Q: The target is a CheY-like chemotaxis protein from Xanthobacter.

Target sequence: MNHVLIVDDEPEYLDELVEALAFRGLSTRSVGRGADALDVLAHDPDIRVVLTDMRMPDMDGVALVETVLGRFPTRDLRFLMMTGHAAEADMARAREVGVLRCFPKPLAFDALCDALVELGGVADAST

Starting minibinder: SPAEEASKKLLRRIKRAINIVKNSGKNFNFELFKEHVRELKREAEKEVLYKELKKAIDYLEKQVEEEERKAQ

Predicted complex (target, then binder):
């Protein structure tokens, strides 16, 4: 299973998302802070997808993506974002830094899971 | 009270499980999920707010049956 890193500062929401993905066969790592995400990426080369919340108190999602790209410029990472109240300008900023999709909250889990499988290169577990 | 807070935390976990199974789809592992439900049920039996927890567990079990039937 390719690794997905989830970054969200709300621990109960993060727990729900991690559990929902696990029951669909997707193993994920998760952190509550942008600084912790950088540490995980530095120590886990198998992570290929980062799903981040857009608004976080220490570092917003766009700033996290910019920081990750600056620190790991040769790494093949793909970025997805989730957001509750994104203005169009925020979504445009996300696209400019290379975020592939923004998922509105509450998440449509089927769509999210399809994107994670496609981007992580995970084969269909049912075969 | 601390005992009531523990029961309320478990209720939130049961409601989360309800949301998870209601949004189940292709490749959802119902056998693993049913084991999780059995664990929640065992935890609820020890709680001071068991009556409220039992209602949520009963609803959760019904949702598992409905969603598993839809997936077959």
């Amino acid at each position: 299973m390719n690794h997905v890193l989830i970054v969200d500062d709300e621990p109960e929401y993060l727990d729900e998302l991690v559990e929902a993905l696990a029951f669909r066969g997707l193993s994920t790592r998760s952190v509550g802070r942008g600084a912790d995400a950088l540490d995980v990426l530095a120590h886990d080369p198998d992570i290929r997808v980062v799903l981040t919340d857009m608004r976080m108190p220490d570092m917003d999602g766009v700033a996290l993506v910019e920081t990750v790209l600056g620190r790991f410029p040769t790494r093949d990472l793909r970025f997805l974002m989730m957001t509750g109240h994104a203005a169009e300008a925020d979504m445009a900023r996300a696209r400019e830094v290379g975020v592939l999709r923004c998922f509105p909250k509450p998440l449509a889990f089927d769509a999210l899971c399809d994107a994670l499988v496609e981007l992580g290169g995970v084969a269909d577990a049912s075969t | 009270s601390p005992a009531e807070e523990a029961s309320k935390k478990l209720l939130r976990r049961i409601k989360r499980a309800i949301n998870i199974v209601k949004n189940s789809g292709k490749n959802f592992n119902f056998e693993l999920f049913k084991e999780h439900v059995r664990e929640l049920k065992r935890e609820a039996e020890k709680e001071v707010l068991y009556k409220e927890l039992k209602k949520a567990i009963d609803y959760l079990e019904k949702q598992v049956e409905e969603e598993e039937r839809k997936a077959q």

All structures and binding outcomes here are computed predictions, not measurements. What does R12L+F33L do to the binder?

A: It brings a large predicted loss. In the starting design, Arg12 on the binder's first helix forms a salt bridge with target Glu12, and Phe33 on its second helix rests against target Phe23. Leucine offers neither the charge nor the aromatic ring, so either mutation could be responsible.

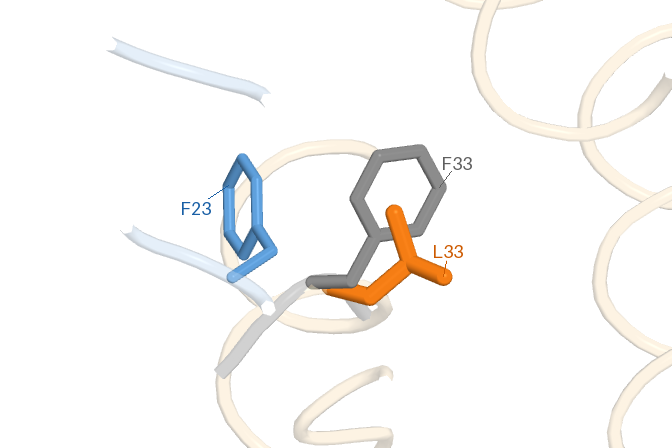
F33L beside target Phe23, overlaid on the earlier pose, with the old side chain gray, the new one orange and the target blue. Each close-up shows one of several predicted models, with close polar atoms joined by dashes; the description keeps to bonds found in a majority of the models.

Q: How does N27S+N29W fare?

A: It ranks far worse than the start, which remains the incumbent. In the binder's loop, Asn27 only grazes target Phe23, Arg24 and Asp124, while Asn29 makes a backbone-to-backbone hydrogen bond with target Phe23. The variant has no reliable placement, perhaps because the loop changes shape.

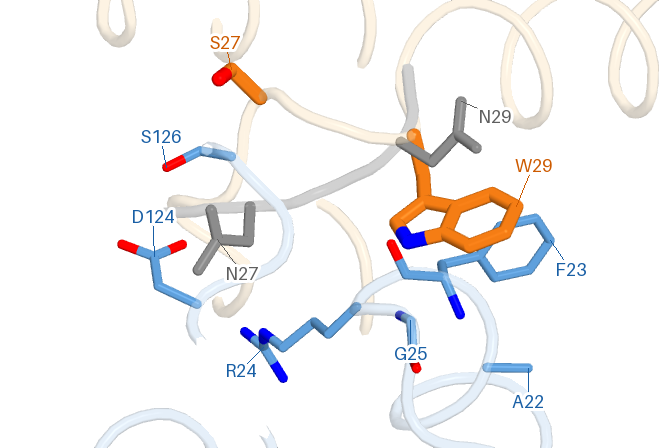
N27S+N29W overlaid on the earlier pose, near target Phe23, Arg24 and Asp124.

Q: What about L32Q alone?

A: Predicted binding is weaker. Leu32, on the binder's second helix, lies against target Phe23, and with glutamine the bound arrangement becomes uncertain. A polar amide may sit poorly where leucine's hydrocarbon tip meets the ring.

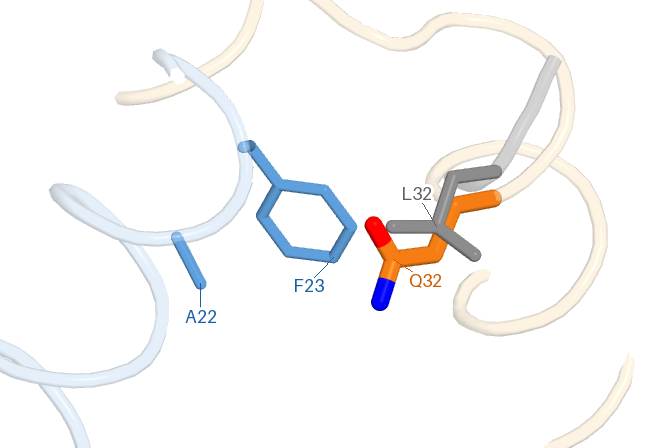
L32Q beside target Ala22 and Phe23.

Q: And I20V+F28E?

A: The pair is predicted to diminish binding sharply. Ile20 on the binder's first helix leans on target Glu19 and Ala20, and Phe28 in its loop touches target Phe23. Valine shortens one side chain and glutamate replaces the other's ring with a charge, so both plausibly cost nonpolar contact.

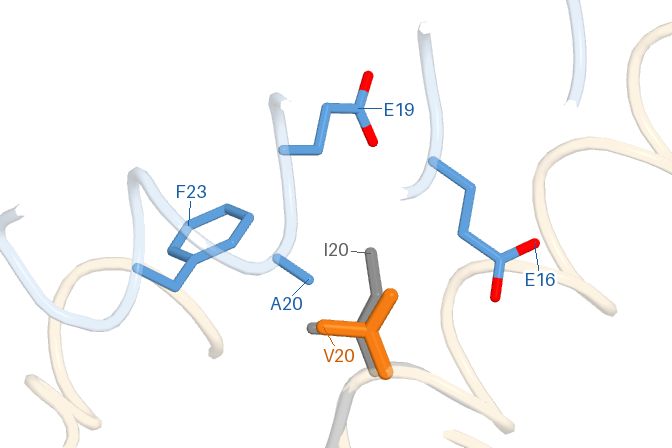
I20V overlaid on the earlier pose, near target Glu19 and Ala20.

Q: What happens with I20L+F28L at the same positions?

A: This also ranks far worse. Both binder residues stay hydrophobic, yet no dependable complex emerges. The fit against target Glu19, Ala20 and Phe23 may depend on shape as well as greasiness, though the two mutations' effects cannot be separated.

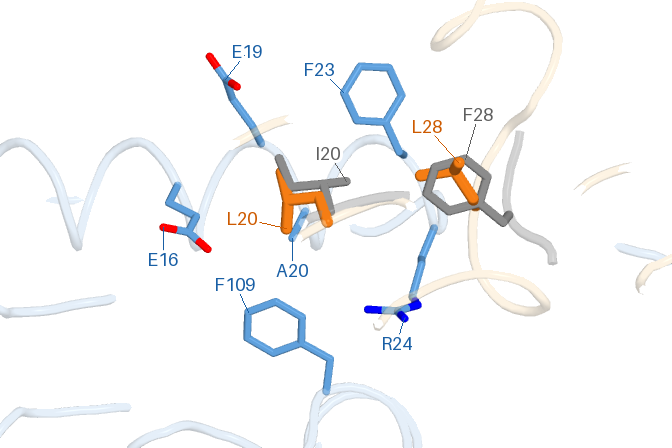
I20L+F28L overlaid on the earlier pose, near target Glu19, Ala20 and Phe23.

Q: What does N29I do?

A: It causes a large predicted loss by itself. Binder Asn29 bonds to target Phe23 through its backbone, which isoleucine could in principle also do. However, a side chain that branches close to the backbone restricts its angles, and may disfavor the loop shape that this bond needs.

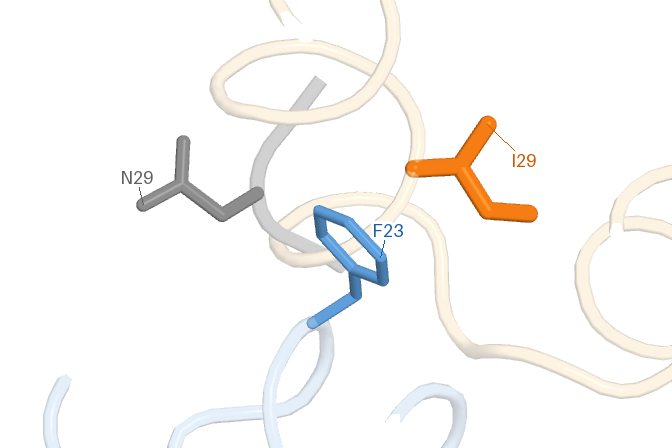
N29I overlaid on the earlier pose, beside target Phe23.

Q: How does R16E+S24R compare?

A: It ranks worse than the incumbent. Arg16 on the binder's first helix lies along target Asp15 and Glu16 and forms a salt bridge with Glu19, so a glutamate there would probably be repelled. Binder Ser24, in the loop, only brushes target Arg24, but placing another positive charge nearby could also contribute.

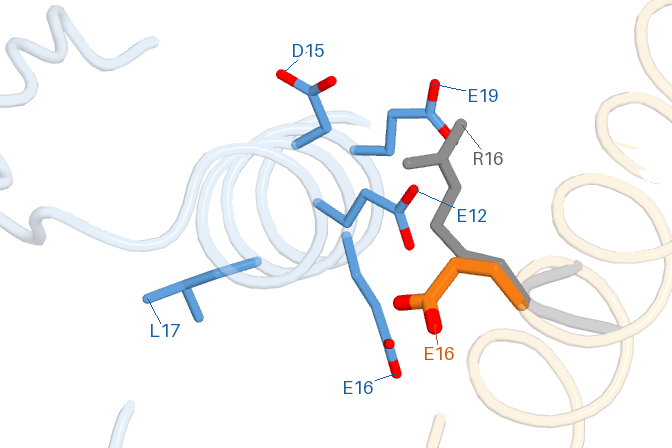
R16E overlaid on the earlier pose, facing target Asp15, Glu16 and Glu19.

Q: What comes of K26R?

A: Predicted binding is stronger, and this becomes the incumbent. Lys26 in the binder's loop has no consistent partner on the target. Arginine forms salt bridges with target Asp110 and Asp114, and also rests against Asp110 with a hydrogen bond involving the backbone. Since the charge is unchanged, the benefit likely comes from arginine's longer reach and broad guanidinium group, which pairs well with carboxylates.

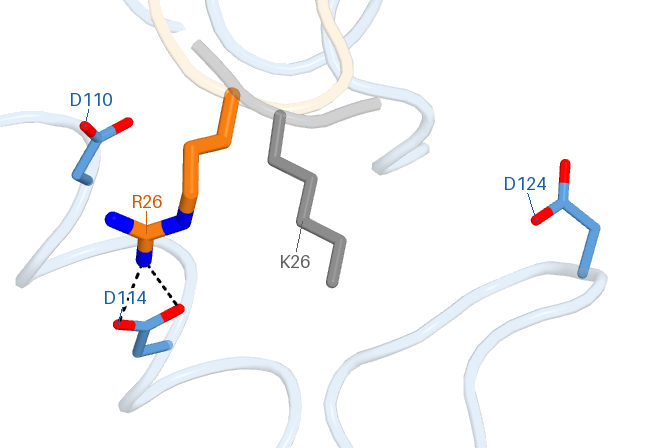
K26R with target Asp110, Asp114 and Asp124.

Q: With Arg26 carried forward, what does L32V do?

A: It gives a predicted loss. Binder Val32 still touches target Phe23, as leucine does, so the contacts alone do not explain the result. The shorter side chain may cover the ring less fully.

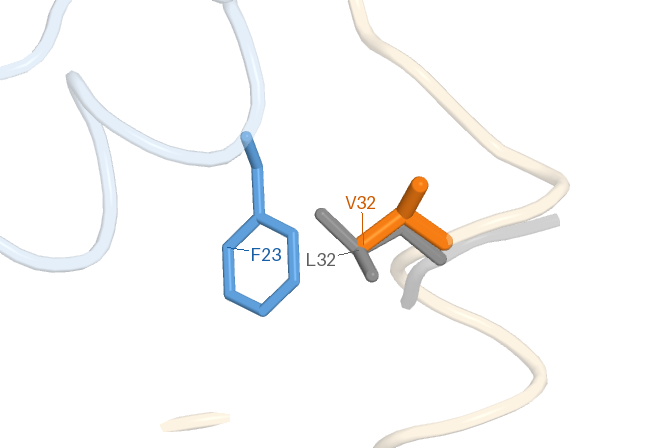
L32V beside target Phe23.

Q: How about F28Y+F33L?

A: Predicted binding is much weaker. Both binder phenylalanines press against target Phe23 in the incumbent, whereas the variant cannot be placed with confidence. The added hydroxyl at position 28, the missing ring at 33, or both may disturb this aromatic cluster.

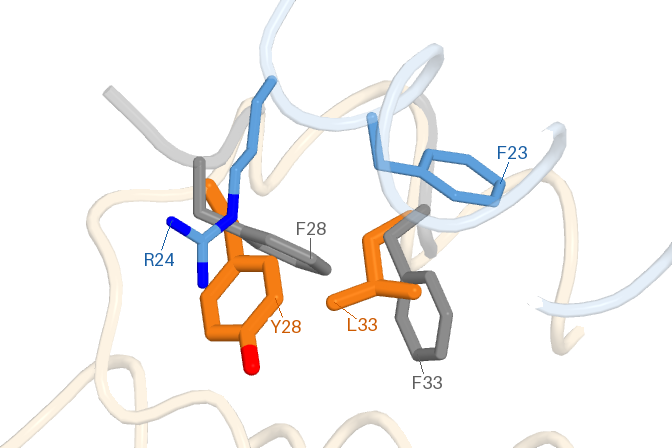
F28Y+F33L overlaid on the earlier pose, near target Phe23 and Arg24.

Q: And F28Q on its own?

A: It ranks far worse, with no clear binding arrangement. This trial isolates binder Phe28, and suggests that its flat, nonpolar contact with target Phe23 is something a flexible, polar glutamine cannot replace.

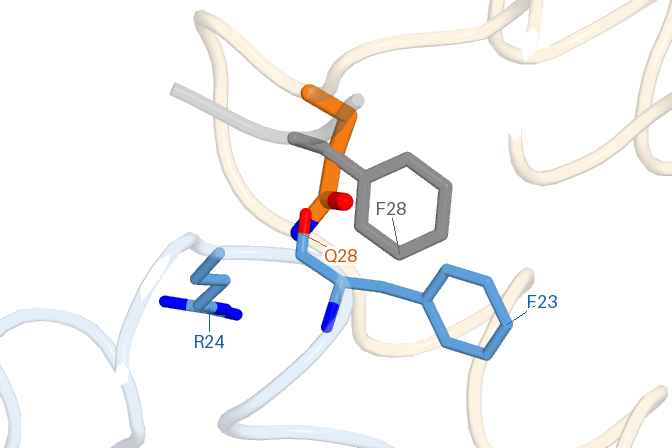
F28Q overlaid on the earlier pose, near target Phe23 and Arg24.

Q: Where does L32R+F33Y land?

A: It ranks far worse than the incumbent. Binder Leu32 and Phe33 both meet target Phe23, and the mutations bring a guanidinium group and a hydroxyl to that nonpolar contact. Either may be hard to accommodate, but the modelled complex is too uncertain to say which.

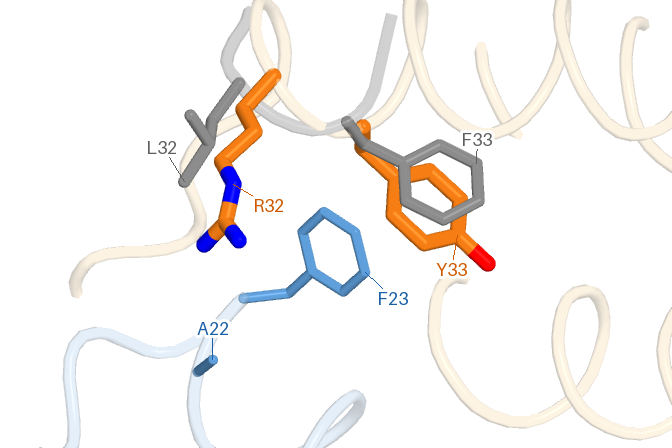
L32R+F33Y beside target Ala22 and Phe23.

Q: What is the result of N29G+F33Y?

A: The predicted loss is large. Glycine may loosen the binder loop that hydrogen-bonds to target Phe23, while tyrosine adds a polar group to a ring touching that same residue. Neither trial containing F33Y tests it alone, so its share is unknown.

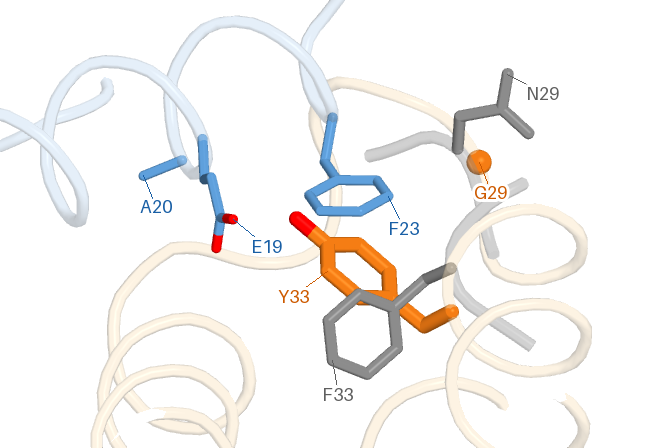
N29G+F33Y overlaid on the earlier pose, near target Glu19, Ala20 and Phe23.

Q: How does I20V+F28S do?

A: It is predicted to diminish binding greatly. Serine is too small and polar to mimic binder Phe28 against target Phe23, and given F28Q, that could be explanation enough. Whether valine also costs contact with target Glu19 and Ala20 is unresolved.

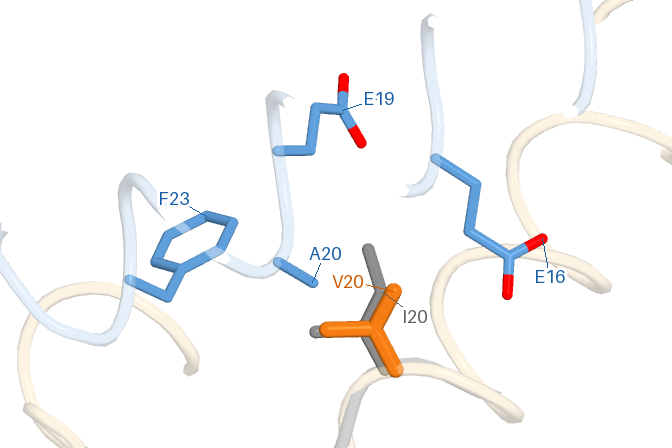
I20V overlaid on the earlier pose, with target Glu16, Glu19, Ala20 and Phe23.

Q: What about F30W+K51A?

A: The pair yields a predicted gain, and both mutations join the incumbent. Binder position 30 is on the second helix and 51 on the third, and neither keeps contact with the target before or after. Contacts therefore do not explain the gain, though an effect on the binder's own fold is possible.

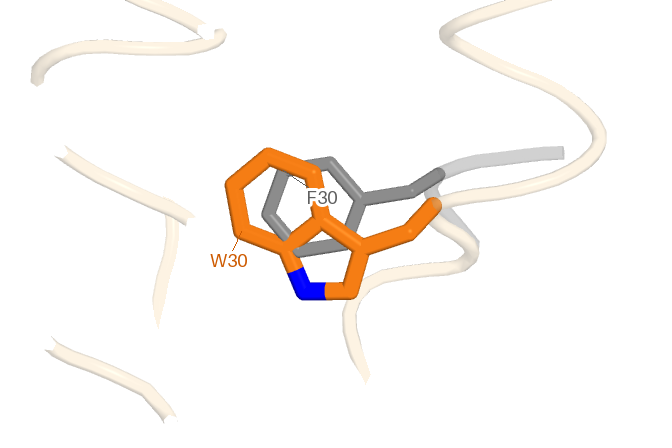
F30W, with no target residue close enough to be drawn.

Q: What does F28V+L32F do to that design?

A: Predicted binding becomes far weaker. Binder Phe28 and Leu32 both flank target Phe23, and the variant has no trustworthy placement. A new ring at position 32 apparently cannot make up for removing the one at 28, and might itself crowd the site.

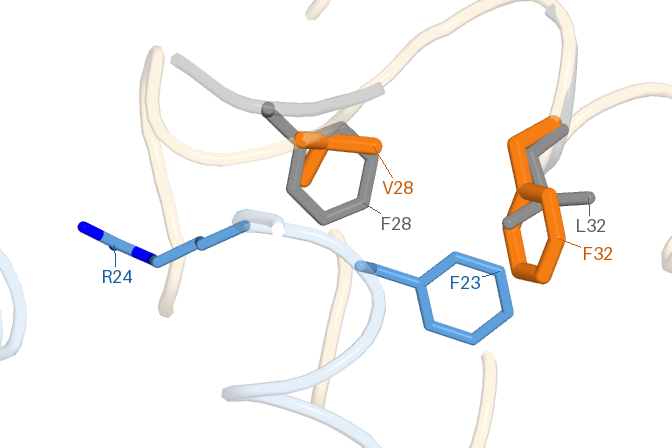
F28V+L32F overlaid on the earlier pose, near target Phe23 and Arg24.

Q: And R16I+N27L?

A: It ranks much worse. In the incumbent, binder Arg16 lies against target Glu16 and pairs with Glu19, a salt bridge isoleucine cannot form. That seems the likelier cause, since binder Asn27 only skims target Phe23 and Arg24, but leucine could also alter the loop.

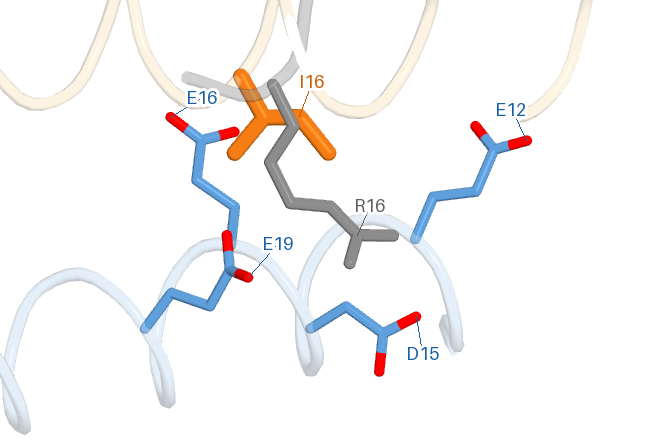
R16I facing target Glu12, Asp15, Glu16 and Glu19.

Q: How does E4V+L32K fare?

A: It is predicted to boost binding, and both mutations are kept. Binder Lys32 rests on target Phe23 as leucine did, perhaps laying its long hydrocarbon stem across the ring with the charged tip in water. Position 4, on the binder's first helix, has no lasting target contact as either residue. Elsewhere, binder Asn23 gains a contact with target Phe109. Neither mutation can be credited alone.

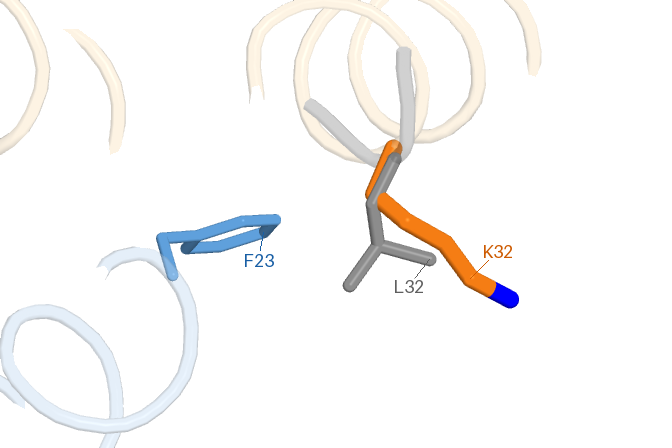
L32K beside target Phe23.

Q: Which design is best overall?

A: The one carrying E4V+K26R+F30W+L32K+K51A, which ranks far better than the start and has a confidently predicted interface.

Its sequence: SPAVEASKKLLRRIKRAINIVKNSGRNFNWEKFKEHVRELKREAEKEVLYAELKKAIDYLEKQVEEEERKAQ

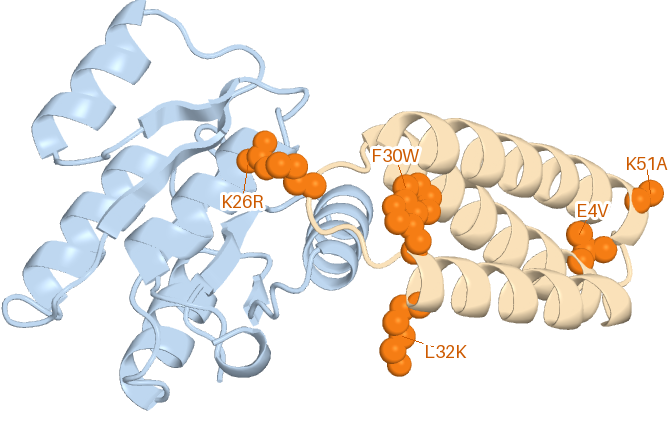
The final complex, with the target pale blue, the binder pale orange and side chains that differ from the start as orange spheres.

Q: So what does this target want from a binder?

A: The predictions favor a close enclosure of target Phe23, built here from binder Phe28, Lys32, Phe33 and His36. They favor phenylalanine at 28, and probably at 33, although that position changes only alongside others. Position 32 seems to need a sufficiently long hydrocarbon stretch, as in leucine or lysine. Asparagine is preferred at 29, where the binder's backbone bonds to that of target Phe23.

Around this center, the predictions favor arginines facing the target's acidic helices: binder Arg16 against target Glu19, and binder Arg26 against target Asp110 and Asp114. Binder Ile20 adds nonpolar contact with target Glu19 and Ala20. Hydrogen bonds complete the modelled interface, linking binder Asn19, Asn23 and His36 to target Glu16, Arg24 and Glu19, respectively.

They disfavor removing the ring at binder position 28, putting glutamine or valine at 32, or replacing Asn29. Variants that lose Arg16 or Ile20 also rank worse, though always with a second mutation present. Even swaps that look conservative deserve caution around target Phe23.